# Side-chain changes in a nanobody against a pentapeptide repeat protein

The target is a pentapeptide repeat-containing protein from unclassified Cyanobacteriota.

Target sequence: MVCRQVREPLLAVPDAPKFQFADADFSSIEFEEANLSNSNISGANFSNANLKKSNFSSIWNVQGSRPNFQGANLRESNLTNAGLTNVILVNAQLQNANLLQNAQLFSANLSDANLQNANSFGATLTNTKTMNADFSGA

Starting nanobody, numbered sequentially: EVQLVESGGGQVETGGSLRLSCQASGSISSLRLMAWFRQRPGKEREFVATIIMKGDVTTYGSSVKGRFTISRDNAKSTVYLQMNSLKPEDTAVYYCYAQGYTDDSWGQGTQVTVSS

Computed backbone of the complex, before any changes:
């Protein structure tokens, strides 16, 4: 018999979960369209992960950590208000990604990243490495 | 929408063990992840453990790492939380969570009480 559980925001459990993924190894995972908004990704490894259309809005990492997205597929992902300071985005695919509302990429490494048609209004790109990065349409 | 029913909660003494179960109404192998969260008295809900369905990648909150283990049984559509070396600080309502491709689901919670 299937137990019926009704999830209502006001009666059962508060809104979206906040994951604590510090230092987690998510390399090469298949995680398209996943919702990780508001989560701690300090030191996490997402290298070569498929994160297409995922929701990473308002993610954060602690000072001194360096989350790794090298080679990750972040096409069409939501990175609004994301804390991406010091992150490694070398060879990352960010085409059509949404970086609106103050995404923080201070000191991020975007070498060889593809940001074609990404929405970058309000993003902070101070001190980023951008060798061979593609910003066309961004 | 996947419905989730937790079981296995109860009272146990410090140092003891419990195994929580979360049975889903449909196949869990088609979900993105399943996770356990808990709400200790007077505290906000906090992350305990997750399993990413593709690849069985697991990770844990720092306060439970090394003591708790998340696992699954696809045939029974069930995710487990094995809780060892329990402490009074582990007293909480434990919630199962599932993230599918179109929506997410929460269980109703199961109480775990660890006595001195």
């Amino acid at each position: 018999m299937v137990c019926r559980q009704v999830r209502e925001p006001l009666l059962a459990v508060p809104d979206a979960p906040k994951f604590q993924f510090a230092d987690a190894d998510f390399s090469s995972i298949e995680f398209e369209e996943a919702n990780l908004s508001n989560s701690n990704i300090s030191g996490a490894n997402f290298s070569n992960a498929n994160l297409k259309k995922s929701n990473f809005s308002s993610i954060w990492n602690v000072q001194g950590s360096r989350p790794n997205f090298q080679g990750a597929n972040l096409r069409e992902s939501n990175l609004t208000n994301a804390g991406l300071t010091n992150v490694i985005l070398v060879n990352a695919q960010l085409q059509n990604a949404n970086l609106l509302q103050n995404a923080q990429l201070f000191s991020a490494n975007l070498s060889d990243a593809n940001l074609q048609n990404a929405n970058s209004f309000g993003a902070t790109l101070t001190n980023t490495k951008t060798m061979n990065a593609d910003f066309s349409g961004a | 929408e996947v419905q989730l029913v937790e079981s296995g909660g109860g009272q146990v003494e410090t140092g003891g063990s419990l195994r929580l179960s979360c049975q889903a109404s449909g196949s869990i192998s088609s979900l993105r992840l399943m996770a356990w969260f808990r709400q200790r008295p007077g505290k906000e809900r906090e992350f305990v453990a997750t399993i990413i369905m593709k690849g069985d990648v697991t990770t844990y909150g720092s306060s439970v790492k090394g003591r708790f283990t998340i696992s699954r049984d696809n045939a029974k559509s069930t995710v487990y939380l094995q809780m060892n070396s329990l402490k009074p600080e582990d007293t909480a309502v434990y919630y199962c969570y599932a993230q599918g491709y179109t929506d997410d689901s929460w269980g109703q919670g199961t109480q775990v009480t660890v006595s001195s």

Nothing here is measured; every structure and every effect on binding is a prediction.

## The CDR1 and CDR2 loops

Round 1 makes p.Ile52Val and p.Lys54Leu on the binder: predicted binding is far down against the running best, the starting design. In CDR2, Ile52 rests against the target's Phe26 and Phe31, and Lys54 lies against its Glu30. The variant cannot be placed reliably on the target. A smaller hydrophobic side chain, a lost positive charge or both could be responsible. Neither change is kept.

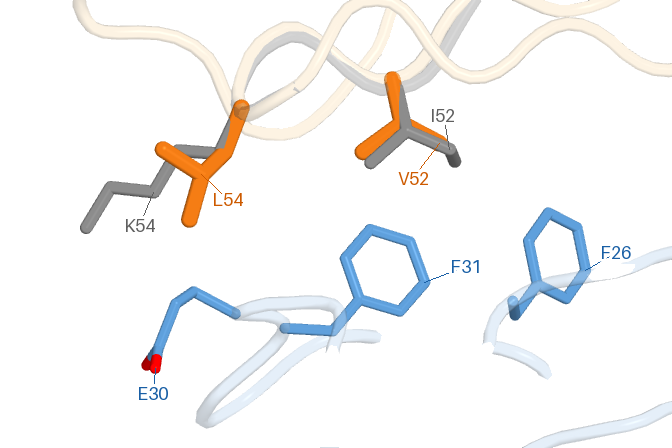
The changes p.Ile52Val and p.Lys54Leu are laid onto the earlier pose, with old side chains gray, new ones orange and target Phe26, Glu30 and Phe31 blue. Here and below, any dashes link polar atoms that lie close in one sampled model; a bond that most other predictions lack is treated as absent in the text.

Round 2 brings p.Arg32Tyr and p.Val57Asn, and the computed call is binding greatly weakened relative to the running best. Arg32 in CDR1 hydrogen-bonds to the backbone of target Glu32, forms a salt bridge with Glu33 and touches Ala34. Val57 in CDR2 covers target Phe26. No dependable complex emerges, plausibly because tyrosine cannot form the salt bridge or because asparagine is too polar for a phenyl ring. The starting design stays.

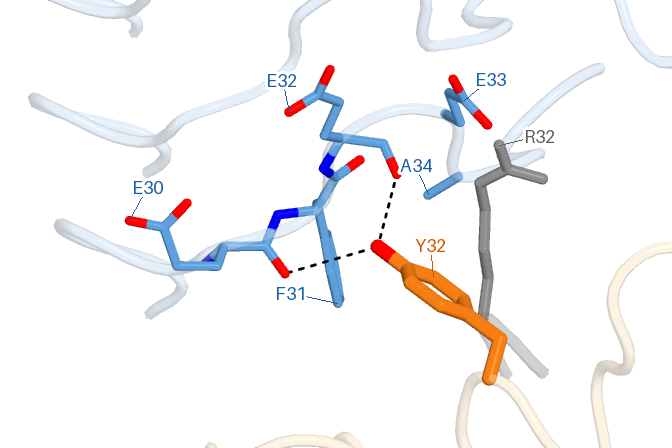
The change p.Arg32Tyr is shown beside target residues Glu30 to Ala34.

## The CDR3 edge and the phenylalanine patch

In round 3, the p.Tyr101Ser variant, set against the running best, is predicted to be a stronger binder. Tyr101 in CDR3 only grazes target Glu33, and the serine makes no lasting contact with the target. The ring appears dispensable, but the contacts do not explain why removing it helps. Ser101 is carried forward.

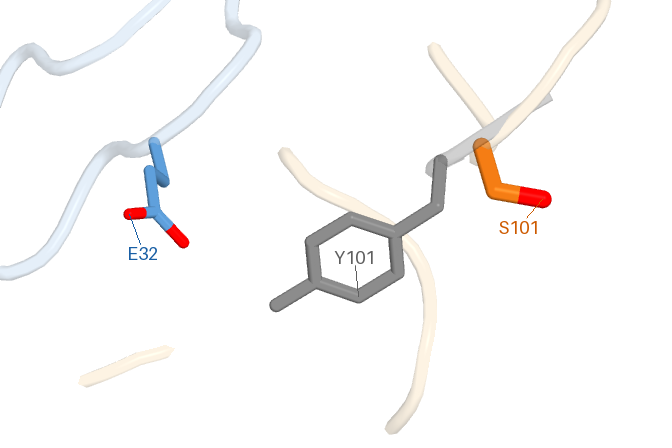
The change p.Tyr101Ser is shown with target Glu32.

Round 4 makes p.Leu33Met and p.Thr50Met on the binder: modelled binding is up against the running best. In CDR1, Met33 keeps the leucine's contacts with target Phe19 and Phe31. In CDR2, Thr50 reaches only target Phe21, whereas Met50 also meets Phe19 and Phe26, although the binder's framework Phe47 loses touch with Phe21.

Methionine is long, flexible and nonpolar, so it probably fills the space between these rings better than a short, polar threonine. The new contacts point to position 50, but the gain belongs to the pair, and both changes join Ser101 in the running best.

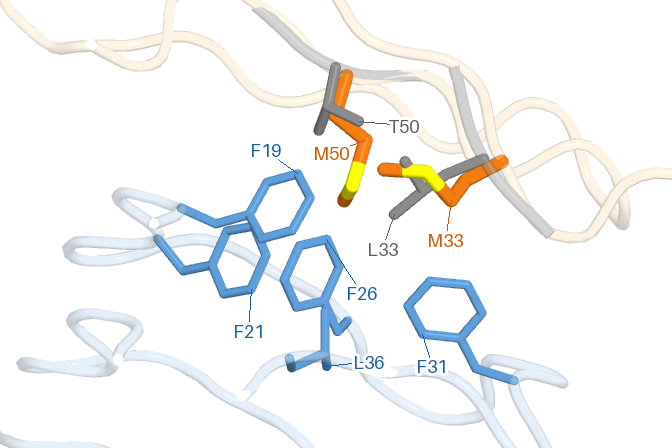
The changes p.Leu33Met and p.Thr50Met are shown among target Phe19, Phe21, Phe26, Phe31 and Leu36.

Round 5 brings p.Ile52Trp, and the computed call is binding greatly weakened relative to the running best. The binder's Ile52 now nestles among target Phe26, Ile29 and Phe31, while the tryptophan variant finds no convincing position on the target. Both side chains are hydrophobic, so shape is the likelier problem: a rigid indole may not fit where a compact, branched group does. Ile52 stays.

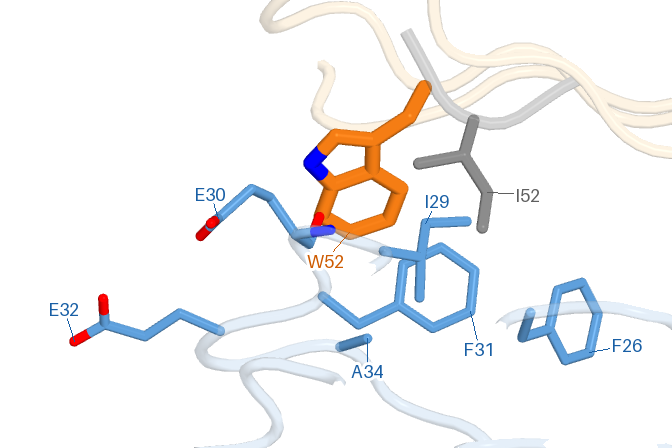
The change p.Ile52Trp is shown with target Phe26, Ile29, Phe31 and their neighbours.

## Along the target stretch from Glu30 to Asn35

In round 6, the variant with p.Arg32Met and p.Lys54Tyr is predicted to be a much weaker binder than the running best. Binder Arg32 pairs with target Glu33 and binder Lys54 lies against target Glu30; with neutral replacements, the binding mode is uncertain. Stripping positive charge from beside an acidic stretch is a reasonable explanation, though the cost cannot be divided between the changes. Both are dropped.

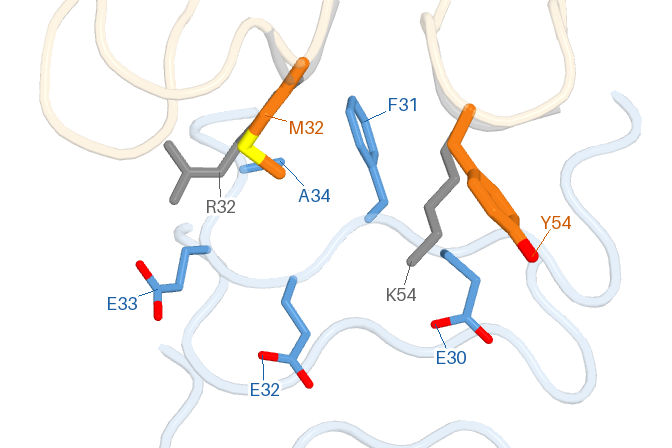
The changes p.Arg32Met and p.Lys54Tyr are laid onto the earlier pose beside target Glu30 to Ala34.

Round 7 makes p.Gln99Tyr on the binder: predicted binding is far down against the running best. Gln99 in CDR3 leans on target Asn35 and hydrogen-bonds to its backbone. The variant gives no trustworthy arrangement to inspect. Tyrosine can form hydrogen bonds too, but its hydroxyl sits at the end of a stiff ring and probably cannot take the place of the glutamine amide. Gln99 is retained.

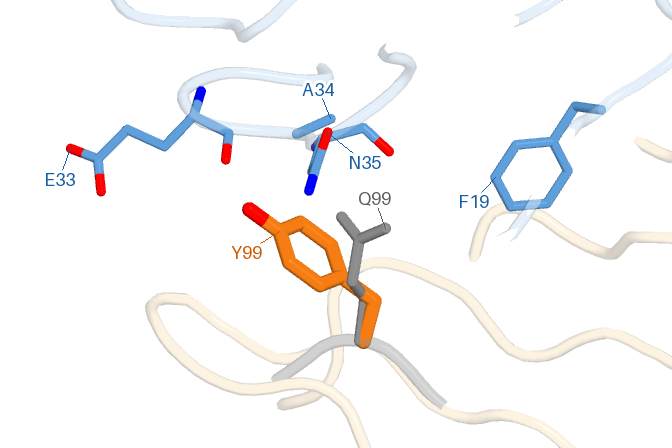
The change p.Gln99Tyr is laid onto the earlier pose near target Phe19, Glu33, Ala34 and Asn35.

Round 8 brings p.Lys54Ala, and the computed call is binding sharply weakened relative to the running best. Where the binder's lysine lies against target Glu30, alanine hardly reaches it. Binder Arg32 gains a hydrogen bond to the backbone of target Glu33, which evidently does not compensate. This single change shows that Lys54 matters in the model, presumably through its reach and its charge near the glutamate, even without a modelled salt bridge. The lysine stays.

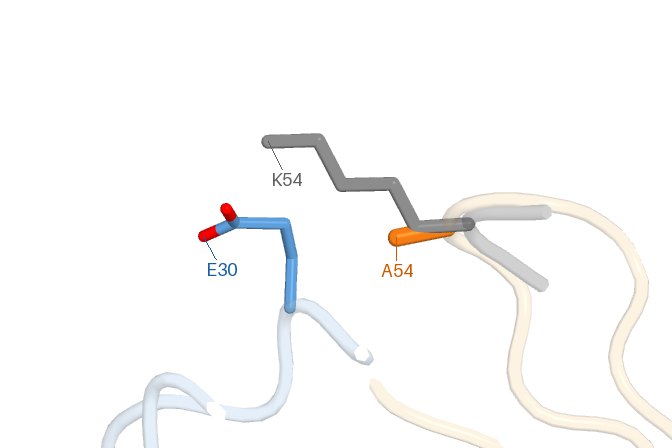
The change p.Lys54Ala is shown next to target Glu30.

## Tyr97 and the surrounding binder loops

In round 9, the variant with p.Arg32Ser and p.Tyr97Asp is expected to be a far weaker binder than the running best. Tyr97 in CDR3 lies against target Pro17 and Phe19, a nonpolar surface that suits a ring much better than a carboxylate. Serine, short and neutral, cannot reproduce Arg32's salt bridge to target Glu33. Either loss could explain why the variant has no well-defined placement, and neither change is kept.

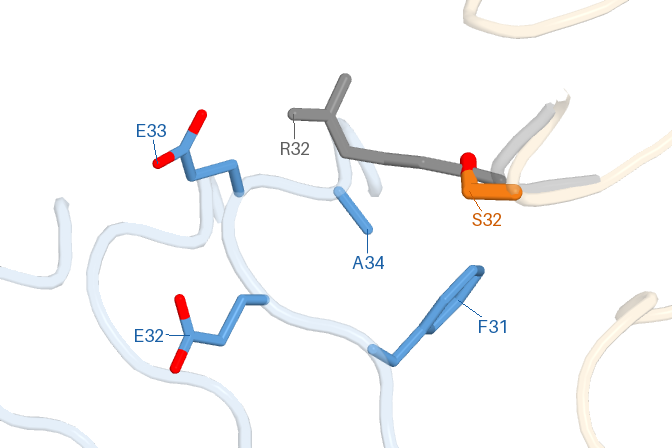
The change p.Arg32Ser is laid onto the earlier pose beside target Phe31 to Ala34.

Round 10 makes p.Val57Tyr and p.Tyr97Asp on the binder: modelled binding is far down against the running best. Binder Val57 fits against target Phe26 and Ile29, where tyrosine may be too bulky, and aspartate again replaces the ring facing target Pro17 and Phe19. The complex is too uncertain to yield new contacts. Because the aspartate could account for the whole loss, this says little about position 57. Both changes are discarded.

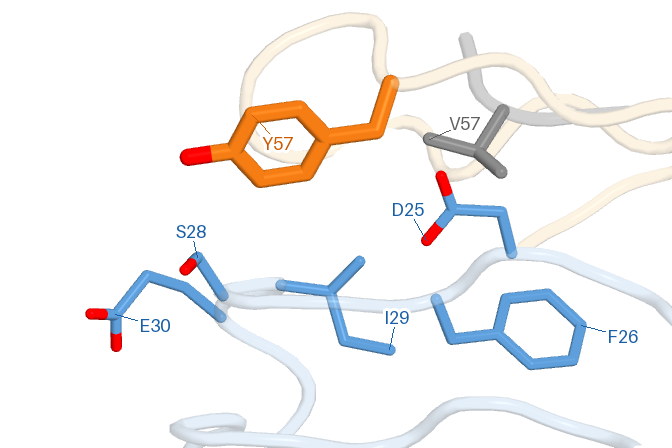
The change p.Val57Tyr is shown with target Asp25, Phe26, Ser28, Ile29 and Glu30.

Round 11 brings p.Ile52Tyr, and the computed call is binding greatly weakened relative to the running best. The isoleucine's fit against target Phe26, Ile29 and Phe31 gives way to an unresolved binding mode. Together with the tryptophan result, this suggests that the site has little room for a large ring, however aromatic its lining. The binder keeps Ile52.

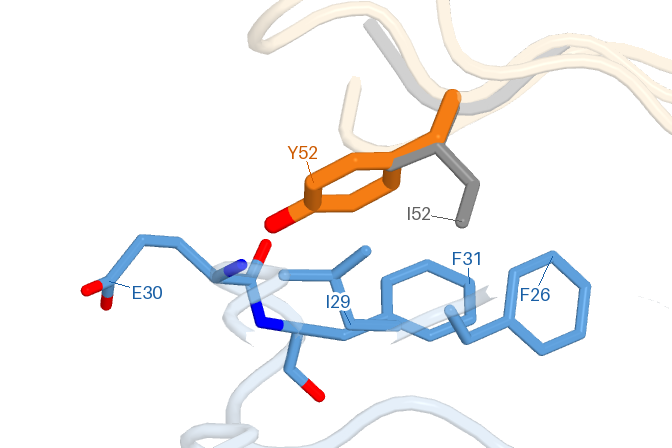
The change p.Ile52Tyr is laid onto the earlier pose among target Phe26, Ile29, Glu30 and Phe31.

In round 12, the variant with p.Ile52Thr and p.Tyr97Phe is predicted to be a much weaker binder than the running best. Threonine keeps isoleucine's branching but is smaller and would bring a hydroxyl to target Phe26, Ile29 and Phe31. Phenylalanine keeps a ring for target Pro17 and Phe19, losing only a hydroxyl. Position 52 looks the likelier culprit on chemical grounds, but without a reliable complex or separate variants that remains a guess. Neither change goes forward.

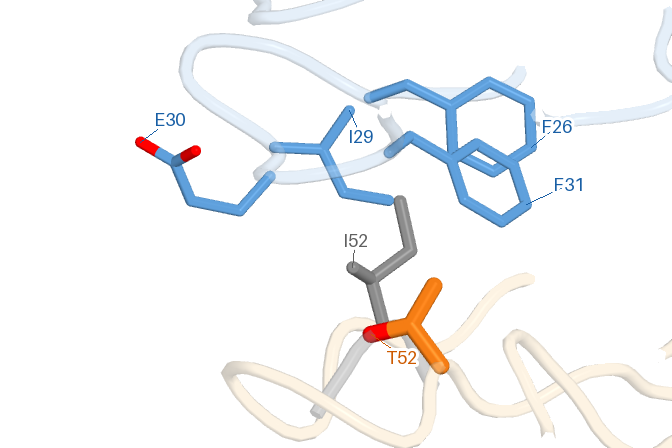
The change p.Ile52Thr is shown against target Phe26, Ile29, Glu30 and Phe31.

Round 13 makes p.Arg32Tyr and p.Tyr97Asp on the binder: predicted binding is far down against the running best. The variant gives up both the charge that pairs with target Glu33 and the ring covering target Pro17 and Phe19, and it has no credible placement. Each change has appeared before in a losing pair, but never alone, so their individual costs are unknown. The running best stands.

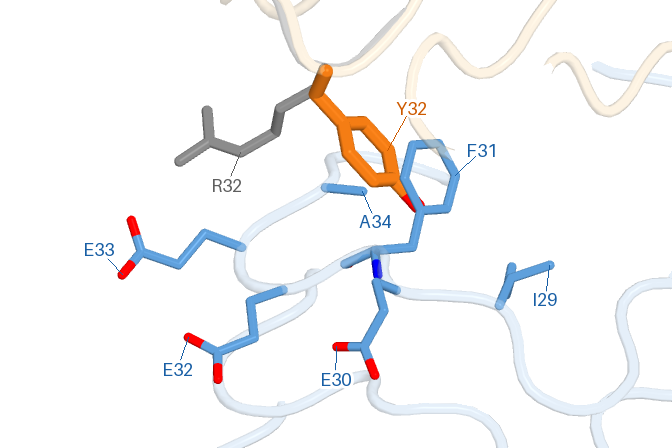
The change p.Arg32Tyr is laid onto the earlier pose along target Ile29 to Ala34.

Round 14 brings p.Gln99Ile, and the computed call is binding greatly weakened relative to the running best. An isoleucine side chain cannot make the glutamine's hydrogen bond to the backbone of target Asn35, and the model settles on no clear complex. Since tyrosine also fares badly here, the site probably needs a polar group at the right reach and angle. The binder keeps Gln99.

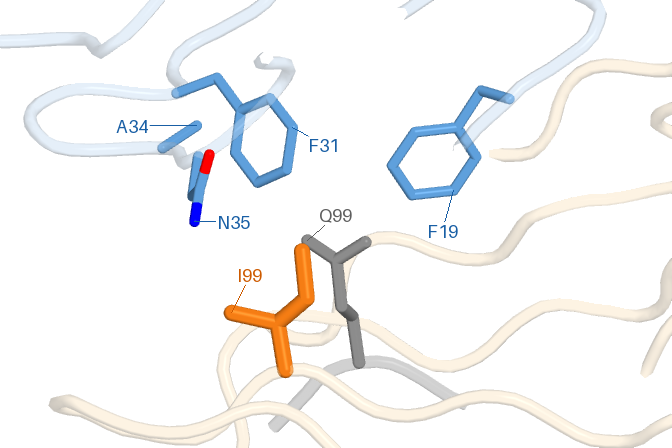
The change p.Gln99Ile is shown with target Phe19, Phe31, Ala34 and Asn35.

## Across the CDR2 face

In round 15, the variant with p.Met50Thr and p.Lys54Ser is expected to be a far weaker binder than the running best. It removes the methionine spanning target Phe19, Phe21 and Phe26 and the lysine beside target Glu30, and its position on the target is uncertain. Earlier designs do form a modelled complex with Thr50, while shortening Lys54 alone is very costly, so the serine may explain much of the loss. Met50 and Lys54 remain.

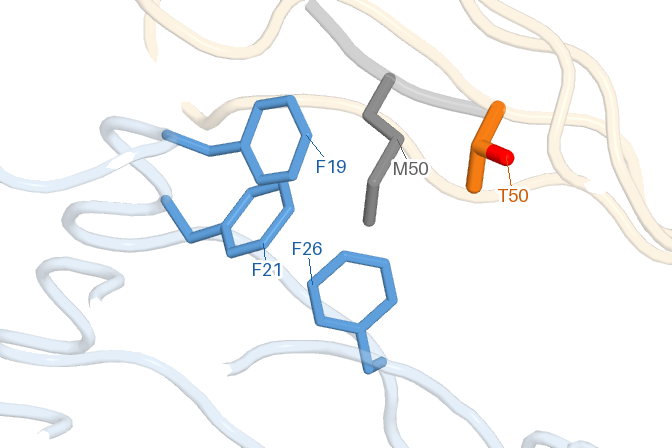
The change p.Met50Thr is shown among target Phe19, Phe21 and Phe26.

Round 16 makes p.Lys54Arg and p.Thr59Val on the binder: modelled binding is far down against the running best. Arg54 keeps the positive charge but holds no steady contact with Glu30 or any other target residue. Thr59 touches target Phe21 and Phe26, whereas valine keeps only Phe26.

The binder also shifts. Its Phe47 trades target Gln20 for Phe21 and its Met50 gains target Phe31, but its Arg32 loses target Ala34 and its Phe37 loses target Pro17. Charge alone may be insufficient at position 54, although either change could drive the shift. Neither is kept.

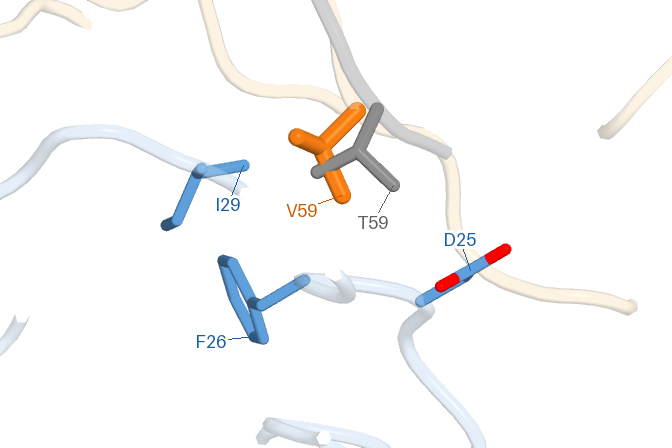
The change p.Thr59Val is shown near target Asp25, Phe26 and Ile29, with the old binder laid onto the new pose.

## The whole interface

The best design overall comes from round 4 and carries p.Leu33Met, p.Thr50Met and p.Tyr101Ser. It is predicted to bind far better than the start, with moderate confidence in the modelled interface.

Final sequence: EVQLVESGGGQVETGGSLRLSCQASGSISSLRMMAWFRQRPGKEREFVAMIIMKGDVTTYGSSVKGRFTISRDNAKSTVYLQMNSLKPEDTAVYYCYAQGSTDDSWGQGTQVTVSS

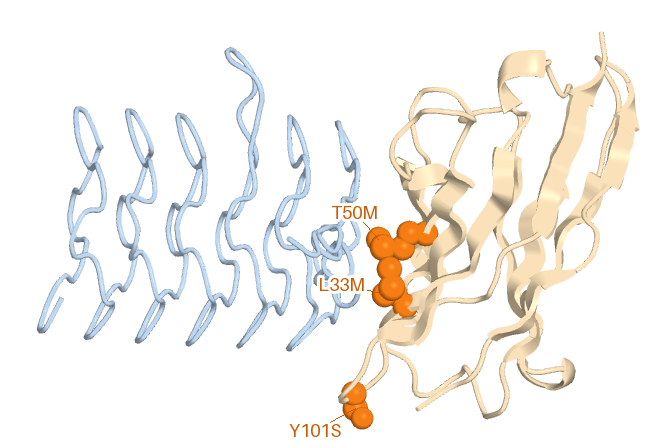
The final complex is shown with the target pale blue, the binder pale orange and the side chains that differ from the start as orange spheres.

The predictions favor a binder that covers the target's loop residues Phe19, Phe21, Phe26, Ile29 and Phe31 with well-fitted nonpolar side chains: flexible methionines at 33 and 50, taken together, and a compact isoleucine at 52, flanked by Val57 and Thr59. The binder's aromatic Phe37, Phe47, Tyr97 and Trp106 cover the adjoining target Pro17, Phe19 and Gln20.

Around that patch, they favor keeping binder Lys54 against target Glu30, Arg32 on target Glu32 and Glu33, and Gln99 bonded to the backbone of target Asn35. Framework Glu44 also forms a salt bridge with target Lys18 in the final model. At binder position 101, a small serine is preferred to tyrosine.

The clearest things to avoid on the binder, each seen as a single change, are large rings at 52, alanine at 54, and tyrosine or isoleucine at 99. Replacing Arg32 or putting aspartate at 97 also looks unfavorable, though that prediction rests only on paired changes.